# Reshaping a nanobody against a DUF5615 protein

The starting design is a nanobody that sits against an acidic helix and the nearby loops of its target, a DUF5615 domain-containing protein from the Microgenomates group. All structures and outcomes here are computed predictions, untested by experiment.

Target: MSKKLKFIADESLEYSIVLWLRKLNYDVIAIAEDFPSLEDERVLEKATQETRIIITNDKDFGDLIFLKQLPHKGVVLLRFRTEVVKTKIKFLKSFLKNYSNKIINKFTVIDESKIRIRKSEDS

Starting nanobody: QVQLVESGGGSVQAGGSLRLSCAASGYTYNIAIMAWFRQAPGKGDERVAVIWTESGFTNYADSVKGRFTISQDNAKNTVYLQMNSLKPEDTALYYCASFSPSSGSPRGVNWGQGTQVTVSS

Backbone model:
Amino acid sequence: MSKKLKFIADESLEYSIVLWLRKLNYDVIAIAEDFPSLEDERVLEKATQETRIIITNDKDFGDLIFLKQLPHKGVVLLRFRTEVVKTKIKFLKSFLKNYSNKIINKFTVIDESKIRIRKSEDS
Amino acid sequence: QVQLVESGGGSVQAGGSLRLSCAASGYTYNIAIMAWFRQAPGKGDERVAVIWTESGFTNYADSVKGRFTISQDNAKNTVYLQMNSLKPEDTALYYCASFSPSSGSPRGVNWGQGTQVTVSS
């Protein structure tokens, strides 16, 4: 069995998405469960320390990676227009099926129409 | 505001050691992360070492792992870069950066001016 990805979900991510990822046997730390109100820099620290991909609705992680050039092990930024979680899960299901091996150490933006993957140089 | 002043650069033979210092002044209580970057001639900037100031967790570029150590002295608001087993390819302008938390303050990044390190064969 190939190695499953490990995630860390910041407080912006809907909890039902966390539960859905866990139902698929992904290892997910949810900041809302154990570390409420943790600063984004500390979320990044924990993700880097534990080799976890950050999954978030918060676009400010882009600043940490590209403006501040901080280390990371992958970021998936959700930019869906809909707030309907069932619809987000539909897109995420297809996304993980097709891209799960391409997002490690990458900054990935996903919405209803496209997936954009940016290289963070030499990470 | 935070001001950063680097020191400790200079010339050294390959295999030698140098210790860089980065002294932060101003209101430093809001600094969450300190880092060392370098710019070699003809190359882009490289993030060399990072320290999260509260926990002391560190991260290093692969090119320097095992040779360089970042550390901090919070009583002096200073971070250090101990550089051992230096190679000619380590020749660069080394500069530090400080990063304040994103919450409550938009994007506090402060850069030092840098200190030159030259490693001769």

Numbering is sequential along each chain, with no antibody scheme. In CDR2, W52, E54, S55 and F57 line the target's helix from E41 to Q49. CDR3 reaches the target's E39, E41, K68 and L70, while framework residues F37 and R47 meet its Q69 loop. Each trial changes the incumbent, the best binder so far.

## Trial 1: W52F

Can W52F be regarded as beneficial for engaging the target?

Prediction: No, it is highly detrimental.

In CDR2, W52 hydrogen-bonds to the backbone of the target's E41 and rests against E45 and P71. Phenylalanine lacks the indole NH, and the variant has no reliable pose. This arrangement may depend on that bond.

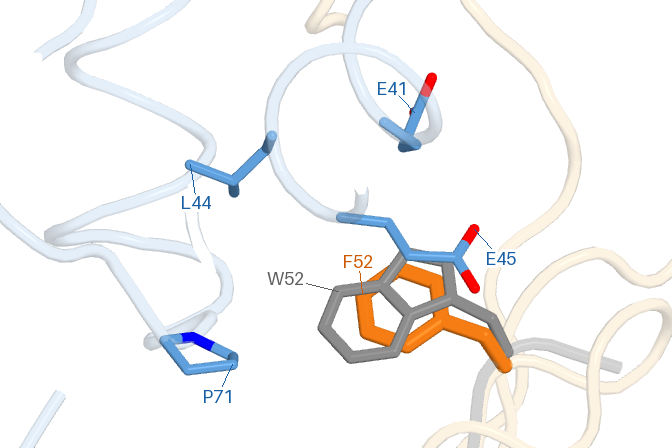
W52F beside target E41, L44, E45 and P71, with the old side chain gray, the new one orange and target residues blue. In every panel, a dashed line is a polar contact in that particular model; the text goes by what most predictions agree on, which may be fewer bonds.

## Trial 2: F57L, P101L and S103K

How would binding shift with F57L, P101L and S103K together?

Prediction: It would probably strengthen.

In CDR2, L57 keeps the target's T48 and Q49 but lets go of E45. In CDR3, P101 only grazes target E39 and E41, whereas leucine settles against E39 and R42. K103 gives up serine's hydrogen bond to E39 and brushes S37.

The pose shifts, and framework D45 and R47 gain backbone hydrogen bonds to the target's Q69. This trial cannot divide the credit, and all three changes carry forward.

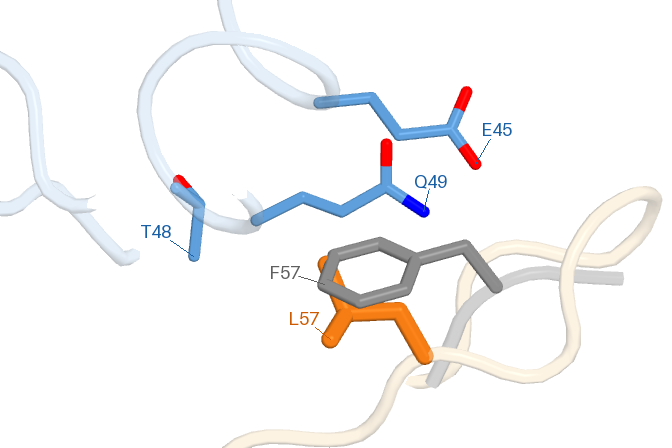
F57L beside target E45, T48 and Q49.

## Trial 3: L101P

Does L101P leave binding unchanged?

Prediction: No, binding goes down.

Restoring proline keeps contact with the target's E39 but loses R42, and the binder's D45 loses its bond to Q69. This suggests that leucine's reach contributed to the previous gain. L101 stays.

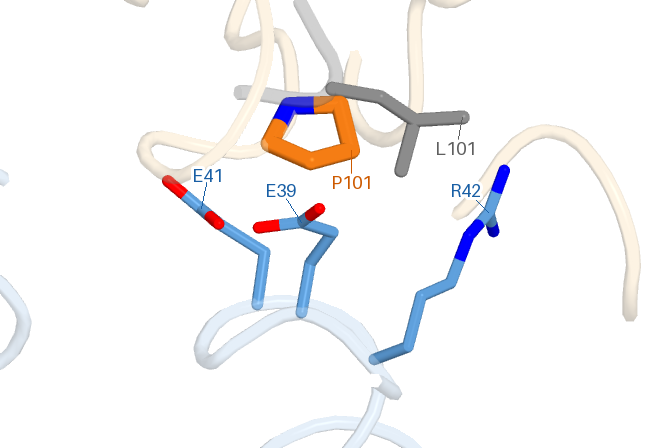
L101P beside target E39, E41 and R42.

## Trial 4: W52M

True or false: W52M would boost affinity.

Prediction: False; affinity falls sharply.

W52 now lies against the target's E41, L44 and E45. With methionine, no dependable pose emerges. A flexible chain is probably a poor substitute for a flat ring here, and the incumbent stands.

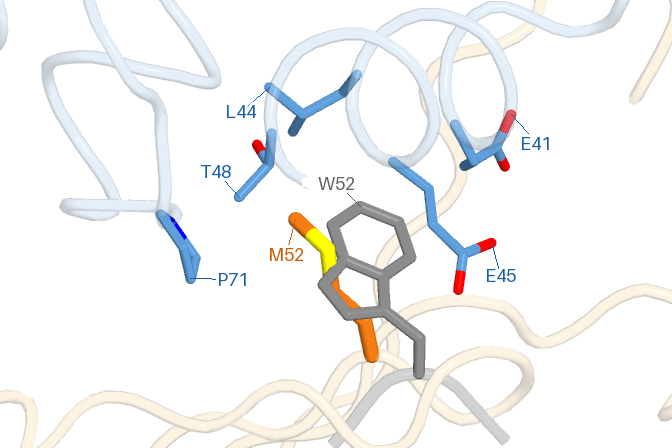
W52M beside target E41, L44, E45, T48 and P71.

## Trial 5: W52F

Would one anticipate W52F to bind less well than the present incumbent?

Prediction: No; one would anticipate much better binding.

F52 keeps the target's L44 and E45, exchanging E41 for P71. The binder's S55 gains a backbone hydrogen bond to E45 and W111 reaches K68, although its E54 now sits near the like-charged E45.

Why the reversal from trial 1? In the shifted pose, tryptophan already lacks its hydrogen bond to E41, so a smaller ring plausibly sacrifices little and fits better. F52 joins the incumbent.

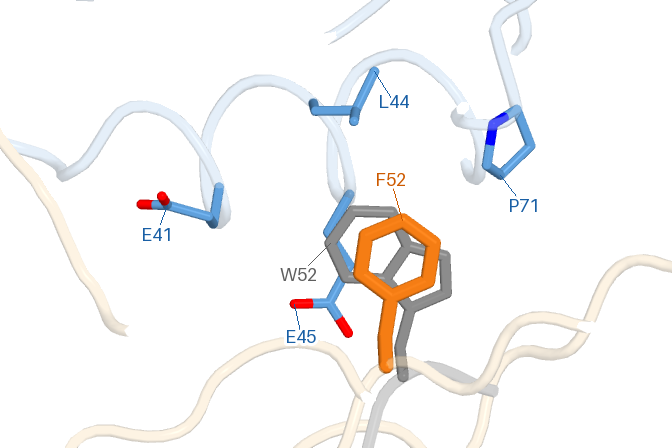
W52F beside target E41, L44, E45 and P71.

## Trial 6: K103R

With K103R, would the binder hold the target more firmly?

Prediction: No, about as firmly as before.

In the incumbent, K103 forms a salt bridge with the target's E11 and touches S37. Arginine instead hydrogen-bonds to the S37 backbone, while binder R107 slips off D60. The exchanges appear to balance, and lysine stays.

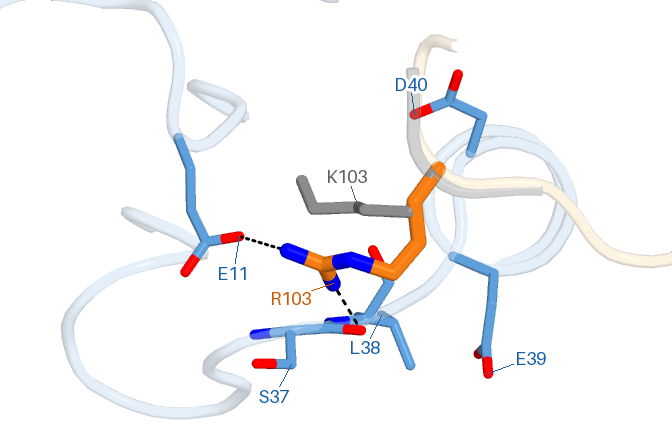
K103R beside target E11, S37, L38, E39 and D40.

## Trial 7: K103H, G104R and S105Y

Can K103H, G104R and S105Y together be considered beneficial for binding?

Prediction: No, they are detrimental.

H103 touches the target's S37 and E39 but loses the E11 salt bridge. G104 skims D40, whereas arginine finds no lasting partner, and Y105 touches D60 as serine does. The binder also loses S102's side-chain bond to E41 and R107's packing against D60. This stretch of CDR3 may dislike bulk, but no single change can be blamed, and none is kept.

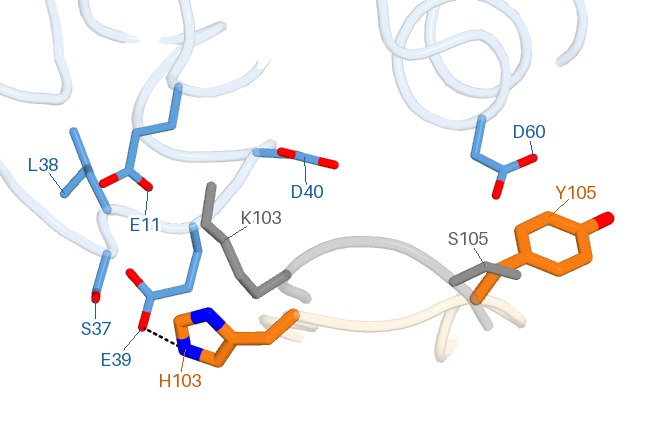
K103H and S105Y beside target E11, S37, L38, E39, D40 and D60.

## Trial 8: L101S

How would binding shift if the binder took on L101S?

Prediction: It would likely weaken greatly.

Like proline, serine keeps the target's E39 and loses R42. Binder S102 also loses hydrogen bonds to D40 and E41, and K103 gives up its E11 salt bridge while gaining contact with E39. Leucine, which stays, seems to brace the surrounding loop.

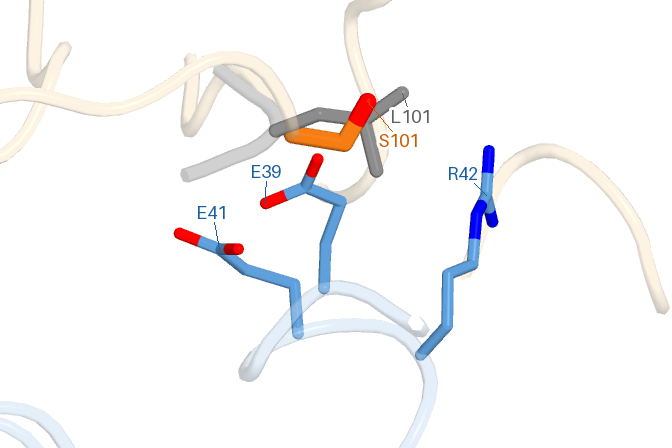
L101S beside target E39, E41 and R42.

## Trial 9: R107E

Is binding unchanged by R107E?

Prediction: No, it goes down.

R107 in CDR3 lies against the target's D40, D60 and L64, forming a salt bridge with D40 and a hydrogen bond to the D60 backbone. Glutamate makes no steady contact, and binder K103 leaves S37. The acidic patch probably repels it, so arginine remains.

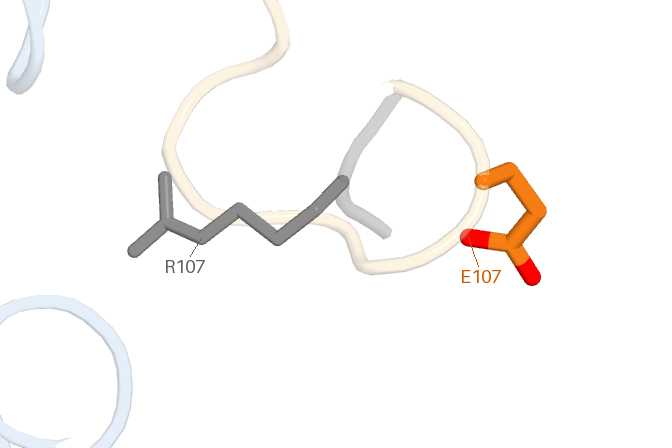
R107E, with the old binder laid onto the new pose and no target residue close enough to draw.

## Trial 10: S100R

True or false: S100R would raise affinity.

Prediction: False; affinity goes down.

S100 in CDR3 hardly meets the target's E41, and arginine only skims E41 and L64. Binder A32, S55 and L101 gain contacts, but D45 and R47 lose their backbone bonds to target Q69, and F99 leaves L64. The larger side chain may unsettle the binder's seating. Serine stays.

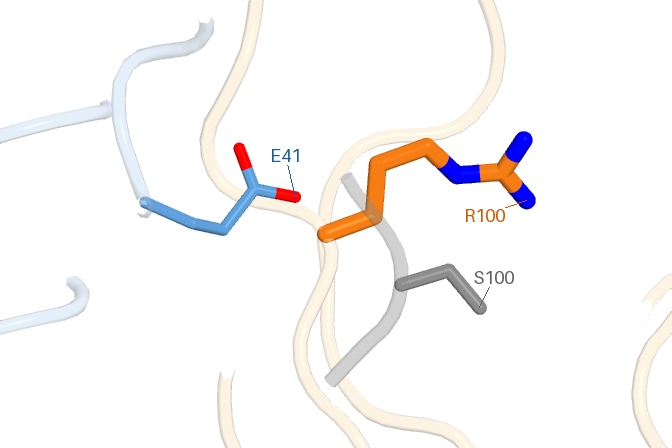
S100R beside target E41.

## Trial 11: E54S

Would one expect E54S to bind less well than the incumbent?

Prediction: No; better binding is expected.

E54 in CDR2 forms a salt bridge with the target's R42 but also sits near its negative E45. Serine only brushes both, and binder R107 loses its packing against D60. Relief from repulsion apparently outweighs the lost salt bridge, and S54 carries forward.

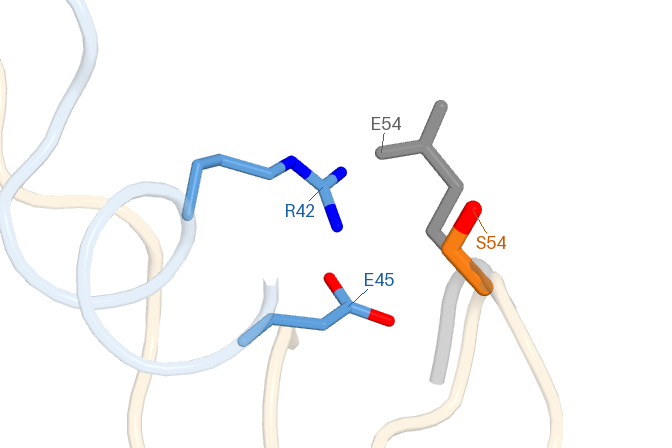
E54S beside target R42 and E45.

## Trial 12: S55D, S100R and L101A

With S55D, S100R and L101A, would the binder grip more firmly?

Prediction: No, far less firmly.

The variant has no credible pose. Aspartate puts a negative charge where S55 hydrogen-bonds to the target's E45, alanine shortens the side chain that reaches R42, and S100R is unfavorable alone. Any of these could contribute, and the incumbent stands.

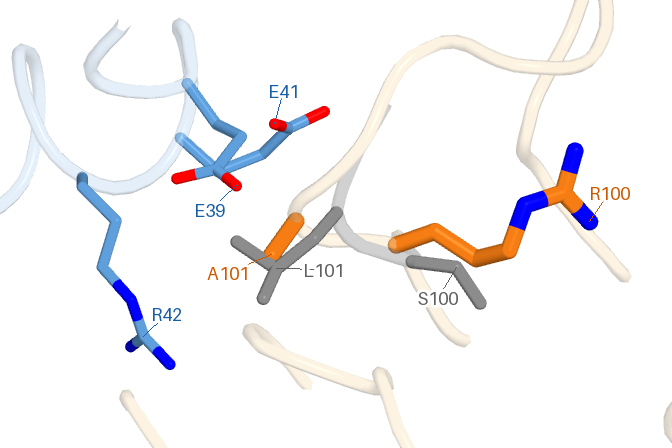
L101A and S100R beside target E39, E41 and R42, with the variant laid onto the earlier design's pose.

## Trial 13: S54E, S100R and L101I

Can S54E, S100R and L101I together be regarded as helpful for binding?

Prediction: No, they are strongly detrimental.

E54 restores both the salt bridge to target R42 and the repulsion with E45, while R100 only grazes E41. I101 leaves E39 and R42 for D40, E41, F61, L64 and L70, and its backbone bonds to E41. Meanwhile, binder F99, S102 and R107 lose contacts with L64, E41 and D40, respectively.

Isoleucine may displace its neighbors, but it cannot be judged alone, since both accompanying changes are separately disfavored. None is kept.

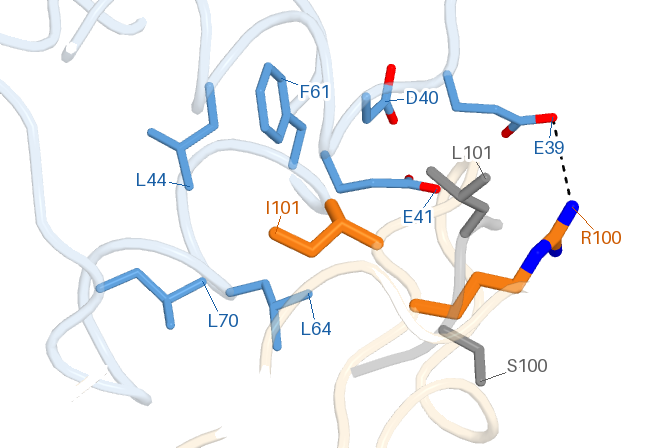
L101I and S100R beside target E39, D40, E41, L44, F61, L64 and L70, with the old binder laid onto the new pose.

## Trial 14: S55F

What would S55F do to binding?

Prediction: It would likely weaken it substantially.

Phenylalanine keeps the backbone bond to the target's E45 and leans on E45 and Q49, but loses serine's side-chain hydrogen bond. Binder R47 also loses its backbone bond to Q69, and R107 its packing against D40. A small hydroxyl seems to suit this spot better, so S55 stays.

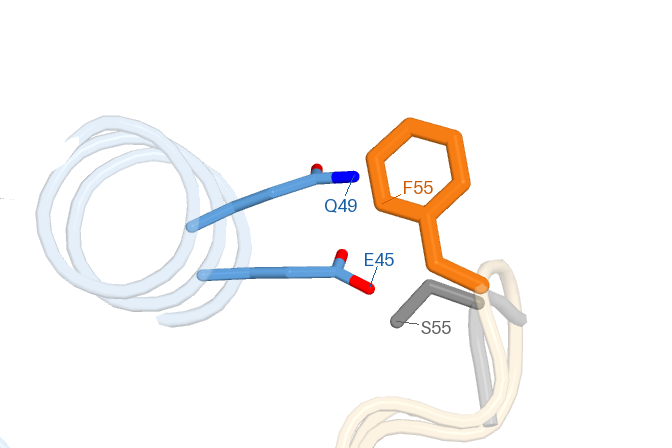
S55F beside target E45 and Q49.

## Trial 15: S100G

Does S100G leave binding as it is?

Prediction: No, binding goes down.

Glycine, like serine, scarcely touches the target's E41, so direct contacts explain little. Binder S102 gains a bond to the D40 backbone and K103 touches E39, but R107 loses its packing and salt bridge with D40. With arginine also disfavored, serine may help shape the loop, and it is retained.

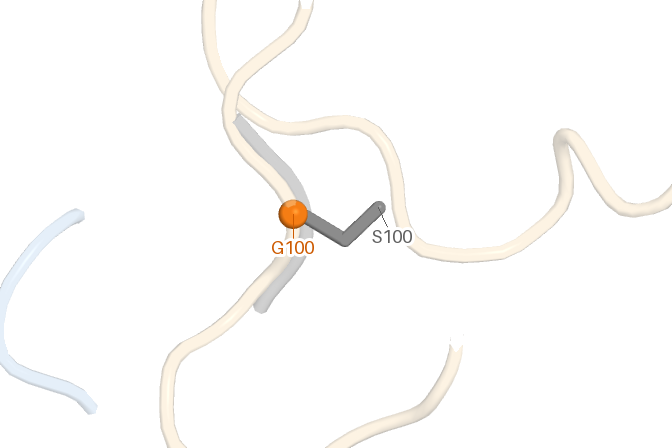
S100G, with no target residue close enough to draw.

## The best design

The overall best comes from trial 11 and carries W52F, E54S, F57L, P101L and S103K. Its modelled interface is confident, and it is predicted to bind far better than the start.

Final nanobody: QVQLVESGGGSVQAGGSLRLSCAASGYTYNIAIMAWFRQAPGKGDERVAVIFTSSGLTNYADSVKGRFTISQDNAKNTVYLQMNSLKPEDTALYYCASFSLSKGSPRGVNWGQGTQVTVSS

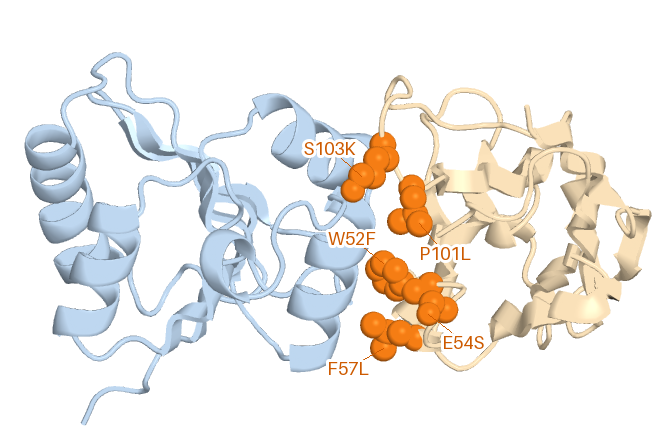
The final complex, with the target pale blue, the binder pale orange and side chains that differ from the start as orange spheres.

## What this target wants

Along the target's helix, the predictions favor an aromatic ring at binder position 52 against L44, E45 and nearby P71: phenylalanine in the final pose, though tryptophan in the starting one. Serine suits 55, where it bonds to E45, and neutral serine beats glutamate at 54. L57 covers T48 and Q49, but its change is never isolated.

In CDR3, they favor leucine at 101 against the target's E39 and R42, a positive arginine at 107 for D40, and serine at 100. Lysine and arginine fare alike at 103. The final interface also rests on S102 bonding to target E41, F99 covering L64, K68 and L70, and framework D45 and R47 bonding to Q69.

The predictions disfavor negative charge near the target's E45 or D40, methionine at binder position 52, a bulky ring at 55, proline or serine at 101, and arginine or glycine at 100.